The target is the large polyvalent protein associated domain-containing protein from Oscillospiraceae, possibly just one domain of it: MILTINEDAYRFKTLSEFKSSMSRGGDVEFKWKGTDYTLSSIWPNEKMKFSIGPCTRVEKDCTVYDTVDELLEYKVGGDRLRDIITQAEIIDRTL

The starting antibody Fv, numbered sequentially along each chain: VH: QVQLQQSGAELARPGASVKLSCKASGYTFTTYSINWVKQRTGQGLEWIGEIVLFIDDTYYNEKFKGKATLTADKSSSTAYMQLSSLTSEDSAVYFCTRLNVFGNSFDFRLDYWGQGTLVTVSA VL: QAVVTQESALTTSPGETVTLTCRSSTGAIRELQRVNWVQEKPDHLFTGLIGGTFNRVPGVPARFSGSLIGDKAALTITGAQTEDEAIYFCALPYREDWVFGGGTKLTVL

A model of the two together, with the target as the first chain:
Amino acid sequence: MILTINEDAYRFKTLSEFKSSMSRGGDVEFKWKGTDYTLSSIWPNEKMKFSIGPCTRVEKDCTVYDTVDELLEYKVGGDRLRDIITQAEIIDRTL
Amino acid sequence: QVQLQQSGAELARPGASVKLSCKASGYTFTTYSINWVKQRTGQGLEWIGEIVLFIDDTYYNEKFKGKATLTADKSSSTAYMQLSSLTSEDSAVYFCTRLNVFGNSFDFRLDYWGQGTLVTVSA
Amino acid sequence: QAVVTQESALTTSPGETVTLTCRSSTGAIRELQRVNWVQEKPDHLFTGLIGGTFNRVPGVPARFSGSLIGDKAALTITGAQTEDEAIYFCALPYREDWVFGGGTKLTVL
Repeated sequence: MILTINEDAYRFKTLSEFKSSMSRGGDVEFKWKGTDYTLSSIWPNEKMKFSIGPCTRVEKDCTVYDTVDELLEYKVGGDRLRDIITQAEIIDRTL
Repeated sequence: QVQLQQSGAELARPGASVKLSCKASGYTFTTYSINWVKQRTGQGLEWIGEIVLFIDDTYYNEKFKGKATLTADKSSSTAYMQLSSLTSEDSAVYFCTRLNVFGNSFDFRLDYWGQGTLVTVSA
Repeated sequence: QAVVTQESALTTSPGETVTLTCRSSTGAIRELQRVNWVQEKPDHLFTGLIGGTFNRVPGVPARFSGSLIGDKAALTITGAQTEDEAIYFCALPYREDWVFGGGTKLTVL
């Protein structure tokens, strides 16, 4: 399927690519073990921080981190984000 | 009011270097990024690179690695682009533009543009 | 490398609705692609119109709107005016780069 070939464009190929994208204000919507997660840069008091949590139709429970390195320790269904983000299904992201 | 004021036109010889400036005013310089864009006559826009002031890092289009070097002086709110080893292919108008990551939710906007700096490389 | 494709030229008339499109070679443009629309007027006067695919830059007239139509991003001018005659570029980030389309020259007659 031609559209399937282009889906590889969304995947983070390396942690370095992920860190770069997040540090530049990128956003990610990804799926891991059947649950959708939303990851966003946010700017409380004009300071960049990172918000991550399950993406649902009800209000989500979000965790906020000061740095990408701290964000990478977030537990996604018991797995660390750093260990799974290059394997996760990316539903959408800032490329 | 946000303003990006670029330095004046440059006339250079092949092999030389030029350093262009982009002075920002009307906003907090260190909480945004500055992107640089090339426009040759009769051609579209090419992204050169970005200096991201809030993380102190730079990113380059692969085509311009080794050609362009992006720096900034936070105390004067000025971004710089140095072009090295000039050839006639570098003759173009060069723009700086601000990437706004604030504003109304998820606004990645190249909202304000400098007036452009003409670089002419005489063969 | 991604290629961003736009109509090379479009003609409209004052008061009409015109839609410019932006297609990416990497696939369908989705909400988080953060498409930008930029207007170029003579001489090299660039103005940001839309960022984040949908969001007008403050001060941009309400007749400009950004959207997604099928696999493409779109800039719609509802009730075009003669001053809207310009070149319109779309841009989107891809793999740490910003990629610009070739631009659409809009003529308003």

All structures and binding outcomes here are computed predictions, not laboratory measurements.

Problem: Trial 1 pairs VH E50L in CDR-H2 with VL L32F in CDR-L1. What happens?

Solution: The pair badly underperforms the starting design in silico. VH Glu50 forms a salt bridge with target Arg24, which leucine cannot do, and VL Leu32 nestles against target Asp27, Val28, Asp92 and Arg93. The variant cannot be placed reliably, so its contacts are unknown.

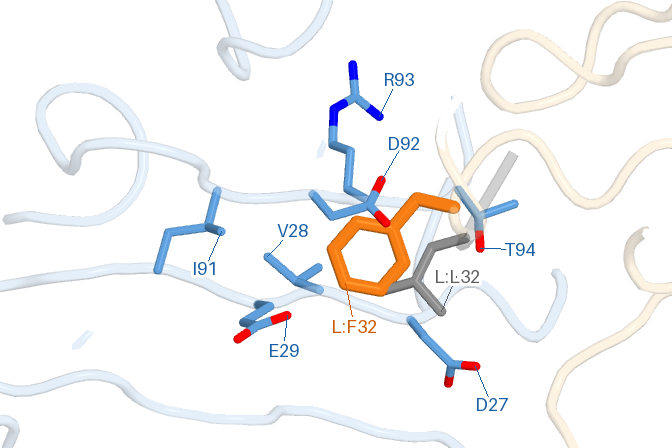
VL L32F overlaid on the earlier pose near target Asp27, Val28, Asp92 and Arg93, with the old side chain gray, the new orange and the target blue. Dashes in these pictures mark polar contacts in a single prediction; the discussion ignores those that don't recur across predictions.

Problem: How does VH F54W, in CDR-H2, fare in trial 2?

Solution: It is predicted to improve binding and is carried forward. Like phenylalanine, tryptophan rests against target Trp43 and Met48, but it also reaches Arg24 and hydrogen-bonds to the Ser23 backbone. Its larger ring and NH donor probably outweigh two hydrogen bonds lost from VL.

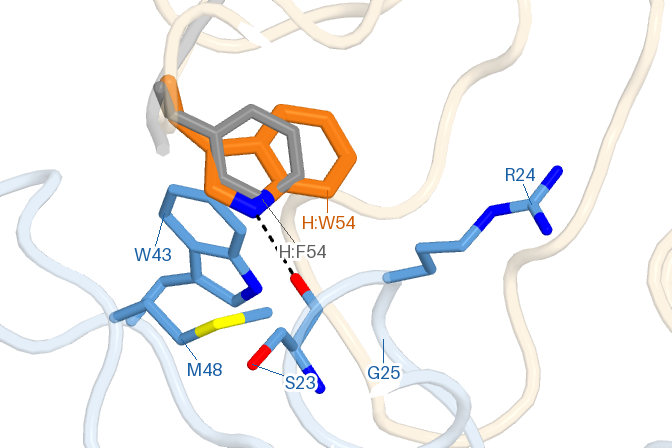
VH F54W with target Ser23, Arg24, Trp43 and Met48.

Problem: Trial 3 combines VH T30S in CDR-H1 with VL E96G in CDR-L3. Better or worse?

Solution: The pair is predicted to boost binding greatly, and both swaps stay. VH position 30 makes no lasting contact either way. VL Gly96 gives up glutamate's hydrogen bond to target Ser20 and salt bridge with Arg24, keeps a backbone bond to Arg24 and adds one with target Leu95. Glycine may let the loop settle closer, though neither swap is tested alone.

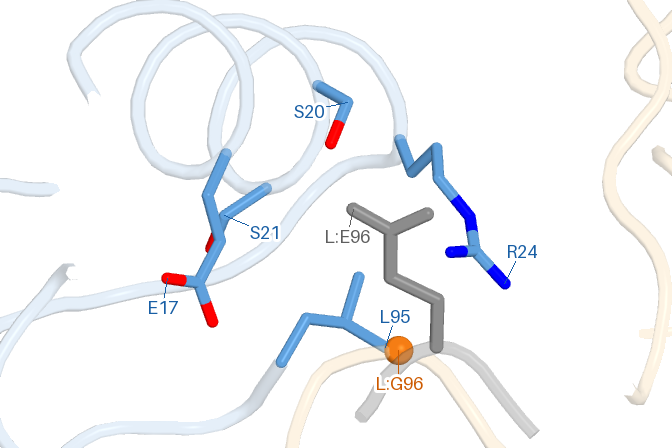
VL E96G with target Ser20, Arg24 and Leu95.

Problem: What do VH T31R in CDR-H1 and VH D107T in CDR-H3 do in trial 4?

Solution: Predicted binding is essentially unchanged, so neither is kept. VH Arg31 gains a salt bridge with target Glu46, where threonine had no steady partner, while position 107 stays disengaged. An exposed salt bridge may barely repay the cost of shedding water.

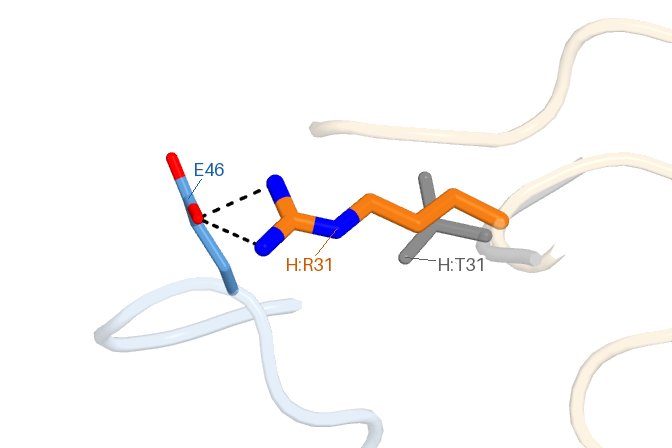
VH T31R with target Glu46.

Problem: Trial 5 makes VL R95K and G96L, both in CDR-L3. What follows?

Solution: This variant is predicted to bind far worse than the best design so far. VL Arg95 hydrogen-bonds to the backbone of target Asp8, Ala9 and Arg11 and pairs with Glu17. Lysine loses all of this, probably because one amine cannot replace the broad guanidinium group. VL Leu96 adds packing against target Ser21, Arg24, Thr94 and Leu95 without rescuing the pair.

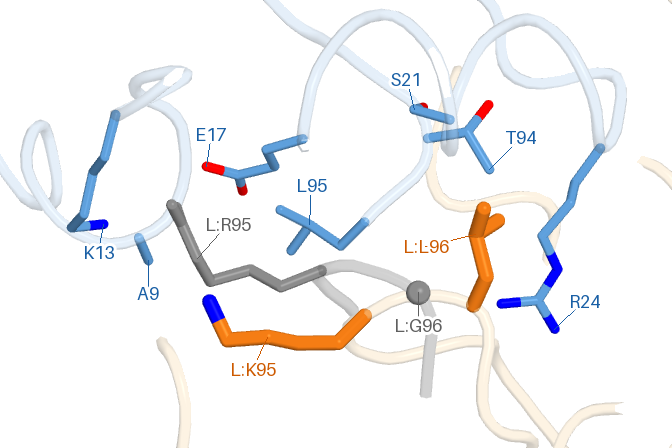
VL R95K and G96L with target Ala9, Glu17, Arg24 and Leu95.

Problem: In trial 6, how do VH F108A in CDR-H3 and VL L32R fare?

Solution: Together they are computed to be highly unfavorable. Alanine loses VH Phe108's packing on target Thr94 and Leu95. VL Arg32 finds a salt bridge with target Glu29 but abandons Asp27, Val28, Arg93 and the backbone bond to Thr94. Either loss could be responsible.

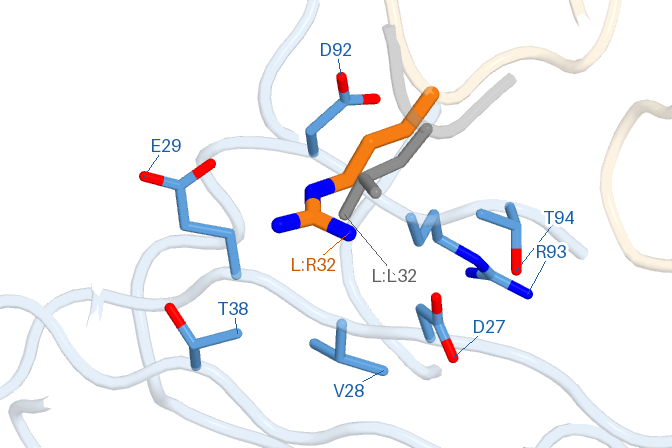
VL L32R with target Val28, Glu29, Asp92 and Thr94.

Problem: Trial 7 tries VL G27F in CDR-L1. Does it matter?

Solution: It performs about level with the best design so far in silico and is not kept. The ring lies against target Ala9 and Tyr10, where glycine had no stable contact, but this extra packing apparently adds little.

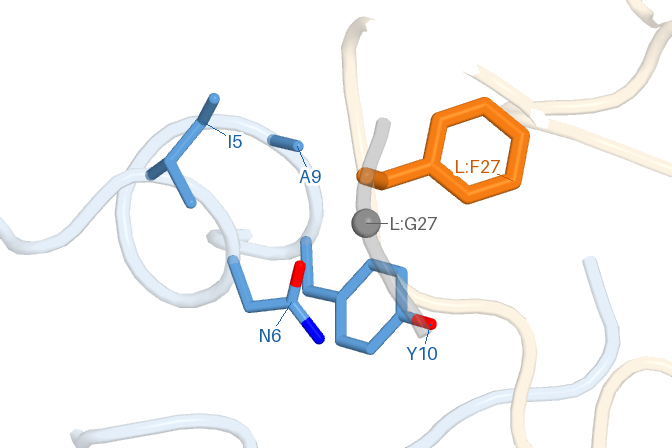
VL G27F with target Ala9 and Tyr10.

Problem: What does VL R95D do in trial 8?

Solution: It is predicted to diminish binding sharply. Aspartate loses arginine's hydrogen bonds to the target backbone and puts a negative charge beside target Glu17. Although target Lys13 and Arg93 are nearby, the site seems to need a long, positive hydrogen-bond donor.

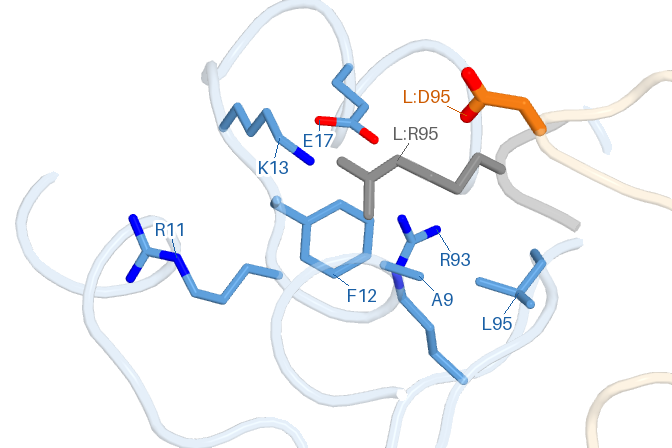
VL R95D with target Ala9, Arg11, Lys13 and Glu17.

Problem: How does VH Y59L, in CDR-H2, compare in trial 9?

Solution: It underperforms the best design so far in silico. Tyrosine covers target Ser20 and Arg24, whereas leucine reaches only Arg24. A flat aromatic ring probably suits the arginine better and spans more surface.

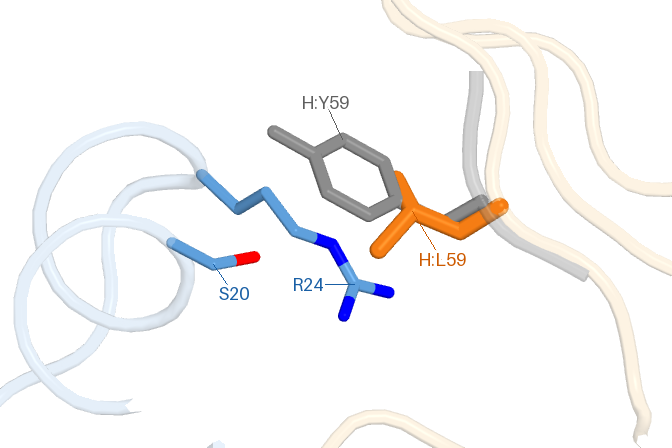
VH Y59L with target Ser20 and Arg24.

Problem: Trial 10 brings VL T26V to CDR-L1. What is the effect?

Solution: The swap is predicted to impair binding. Threonine hydrogen-bonds to target Tyr10, while valine only grazes target Asn6, Ala9 and Leu95. Their shapes are similar, which points to the missing hydroxyl.

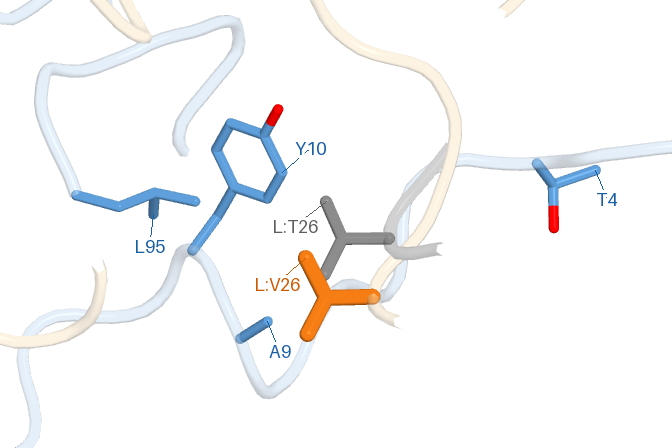
VL T26V with target Ala9, Tyr10 and Leu95.

Problem: What comes of VH E50K in trial 11?

Solution: It is predicted to bind much worse, and no dependable pose emerges. Lysine replaces target Arg24's salt-bridge partner with a like charge. This fits trial 1 and suggests that the acid anchors the complex.

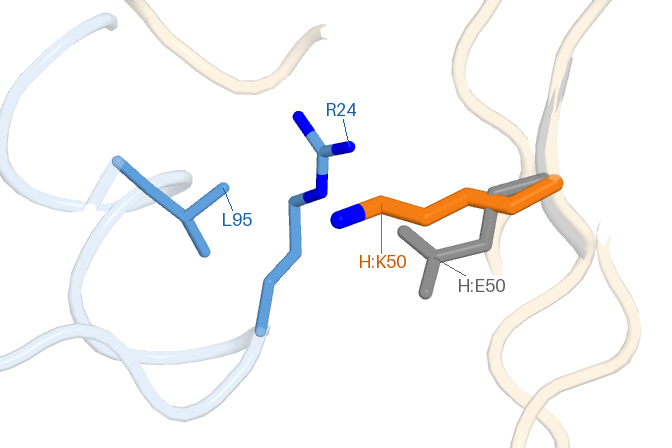
VH E50K overlaid on the earlier pose near target Arg24 and Leu95.

Problem: Trial 12 joins VH W54I with VL L32R. How do they do?

Solution: They underperform heavily in silico. Of tryptophan's partners, VH Ile54 retains only target Trp43. VL Arg32 forms salt bridges with target Asp27 and Glu29 but again loses Val28 and the bond to Thr94. The new charge pairs evidently do not offset the combined losses.

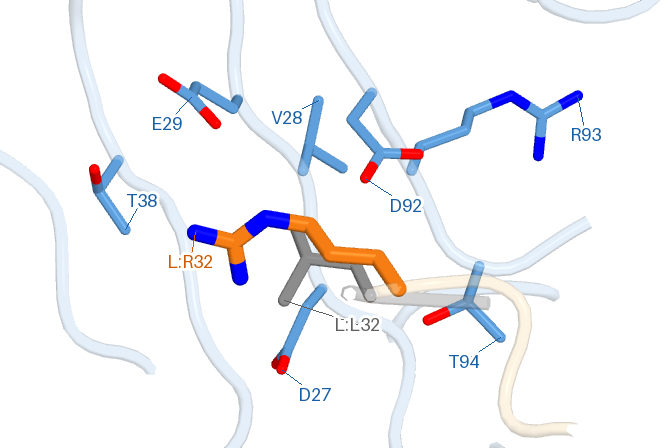
VL L32R with target Asp27, Val28, Glu29 and Thr94.

Problem: Where does VH F108R lead in trial 13?

Solution: It is computed to be very unfavorable. Arginine leaves target Thr94 and Leu95, instead pairing with Asp27, touching Trp43 and bonding to the Gly25 and Ser41 backbone. Meanwhile VL Glu31 and Leu32 lose their backbone bonds to target Asp92, and Leu32 its bond to Thr94. The phenyl ring may help hold that arrangement together.

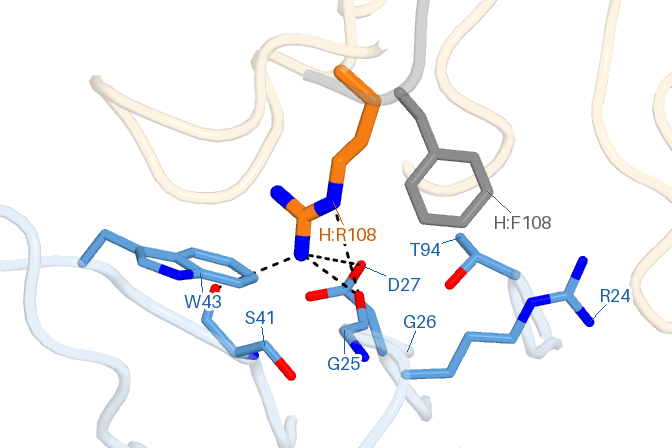
VH F108R with target Gly25, Asp27, Ser41 and Thr94.

Problem: In trial 14, what do VL R34L in CDR-L1 and VL R95K yield?

Solution: The pair is predicted to impair binding severely. VL Leu34 still touches target Thr94 but cannot keep arginine's salt bridge with Asp27. VL Lys95 again loses the bonds to target Asp8, Ala9, Arg11 and Glu17, while sitting near positive Lys13. The two effects cannot be separated.

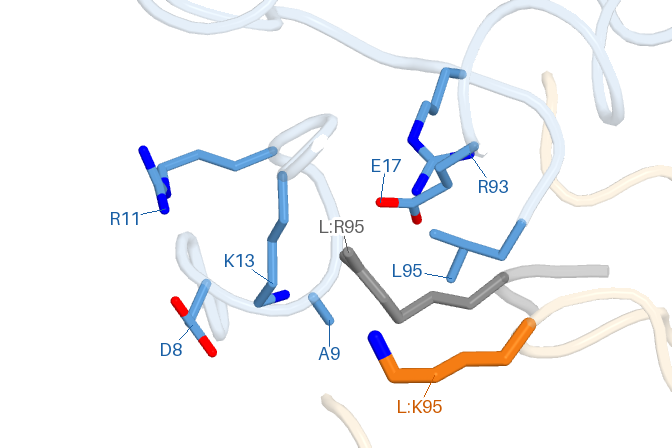
VL R95K with target Asp8, Ala9, Arg11, Lys13 and Glu17.

Problem: Trial 15 tests VH W54T. What results?

Solution: This swap is predicted to diminish binding greatly. Threonine holds none of tryptophan's contacts with target Ser23, Arg24, Trp43 and Met48. Across the variants at this position, larger side chains appear to bridge the patch better.

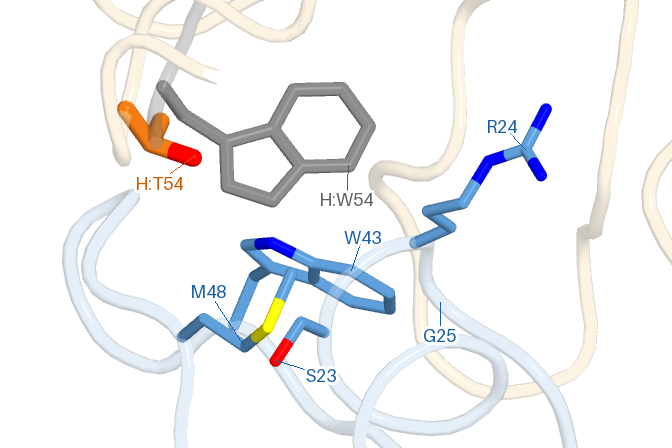
VH W54T with target Ser23, Arg24, Trp43 and Met48.

Problem: How does VL L32I perform in trial 16?

Solution: It is predicted to bind worse. Isoleucine still meets target Asp27, Asp92 and Arg93 but misses Val28, and both it and VL Glu31 lose their backbone bonds to Asp92. Branching nearer the backbone probably spoils the fit, even at equal size.

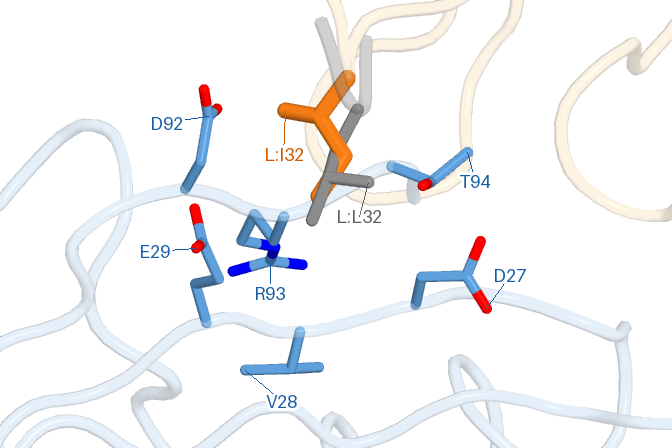
VL L32I with target Asp27, Val28, Asp92 and Arg93.

Problem: Trial 17 combines VH Y59R with VL L32G. What is the outcome?

Solution: The combination underperforms by a wide margin in silico. VH Arg59 loses target Ser20 and sets a like charge against Arg24. VL Gly32 forfeits all of leucine's packing, keeping only a backbone bond to target Asp92. Both plausibly contribute.

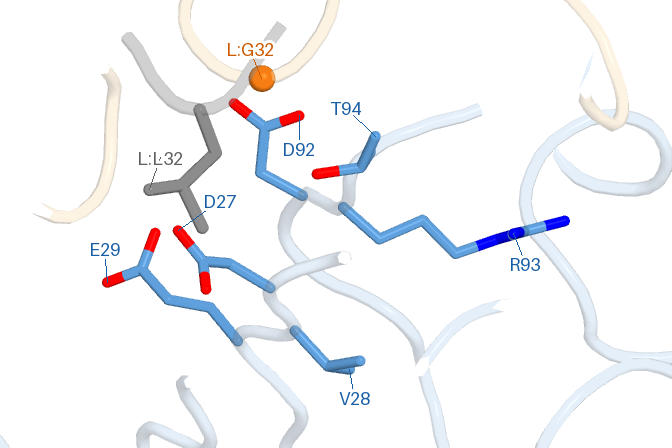
VL L32G with target Asp27, Val28, Asp92 and Arg93.

The best design overall comes from trial 3 and carries VH T30S, VH F54W and VL E96G. It has a confidently modelled interface and is predicted to bind far better than the start: VH: QVQLQQSGAELARPGASVKLSCKASGYTFSTYSINWVKQRTGQGLEWIGEIVLWIDDTYYNEKFKGKATLTADKSSSTAYMQLSSLTSEDSAVYFCTRLNVFGNSFDFRLDYWGQGTLVTVSA VL: QAVVTQESALTTSPGETVTLTCRSSTGAIRELQRVNWVQEKPDHLFTGLIGGTFNRVPGVPARFSGSLIGDKAALTITGAQTEDEAIYFCALPYRGDWVFGGGTKLTVL

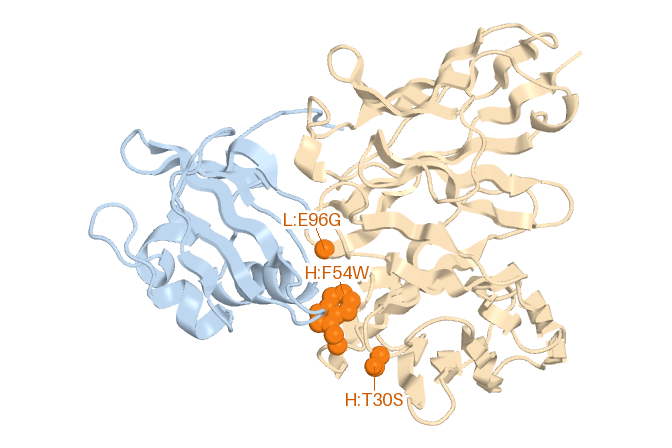
The final complex, with the target pale blue, the binder pale orange and the changed side chains as orange spheres.

Around target Arg24, the predictions favor an acid at VH 50, tyrosine at VH 59 and tryptophan at VH 54, which also reaches target Trp43 and Met48. Along target Asp92 to Leu95, they favor leucine at VL 32, phenylalanine at VH 108 and intact backbone hydrogen bonds. Arginine is preferred at VL 95, facing target Glu17 and the nearby backbone, as is a hydroxyl at VL 26 for target Tyr10. Glycine at VL 96 and arginine at VL 34, opposite target Asp27, also look suitable, though the evidence comes only from paired swaps.

The predictions argue against positive charges facing target Arg24, an acid beside Glu17, smaller side chains at the aromatic positions, and trading close packing for new salt bridges. Extra contacts at the edge, as from VH 31 or VL 27, bring no clear computed gain.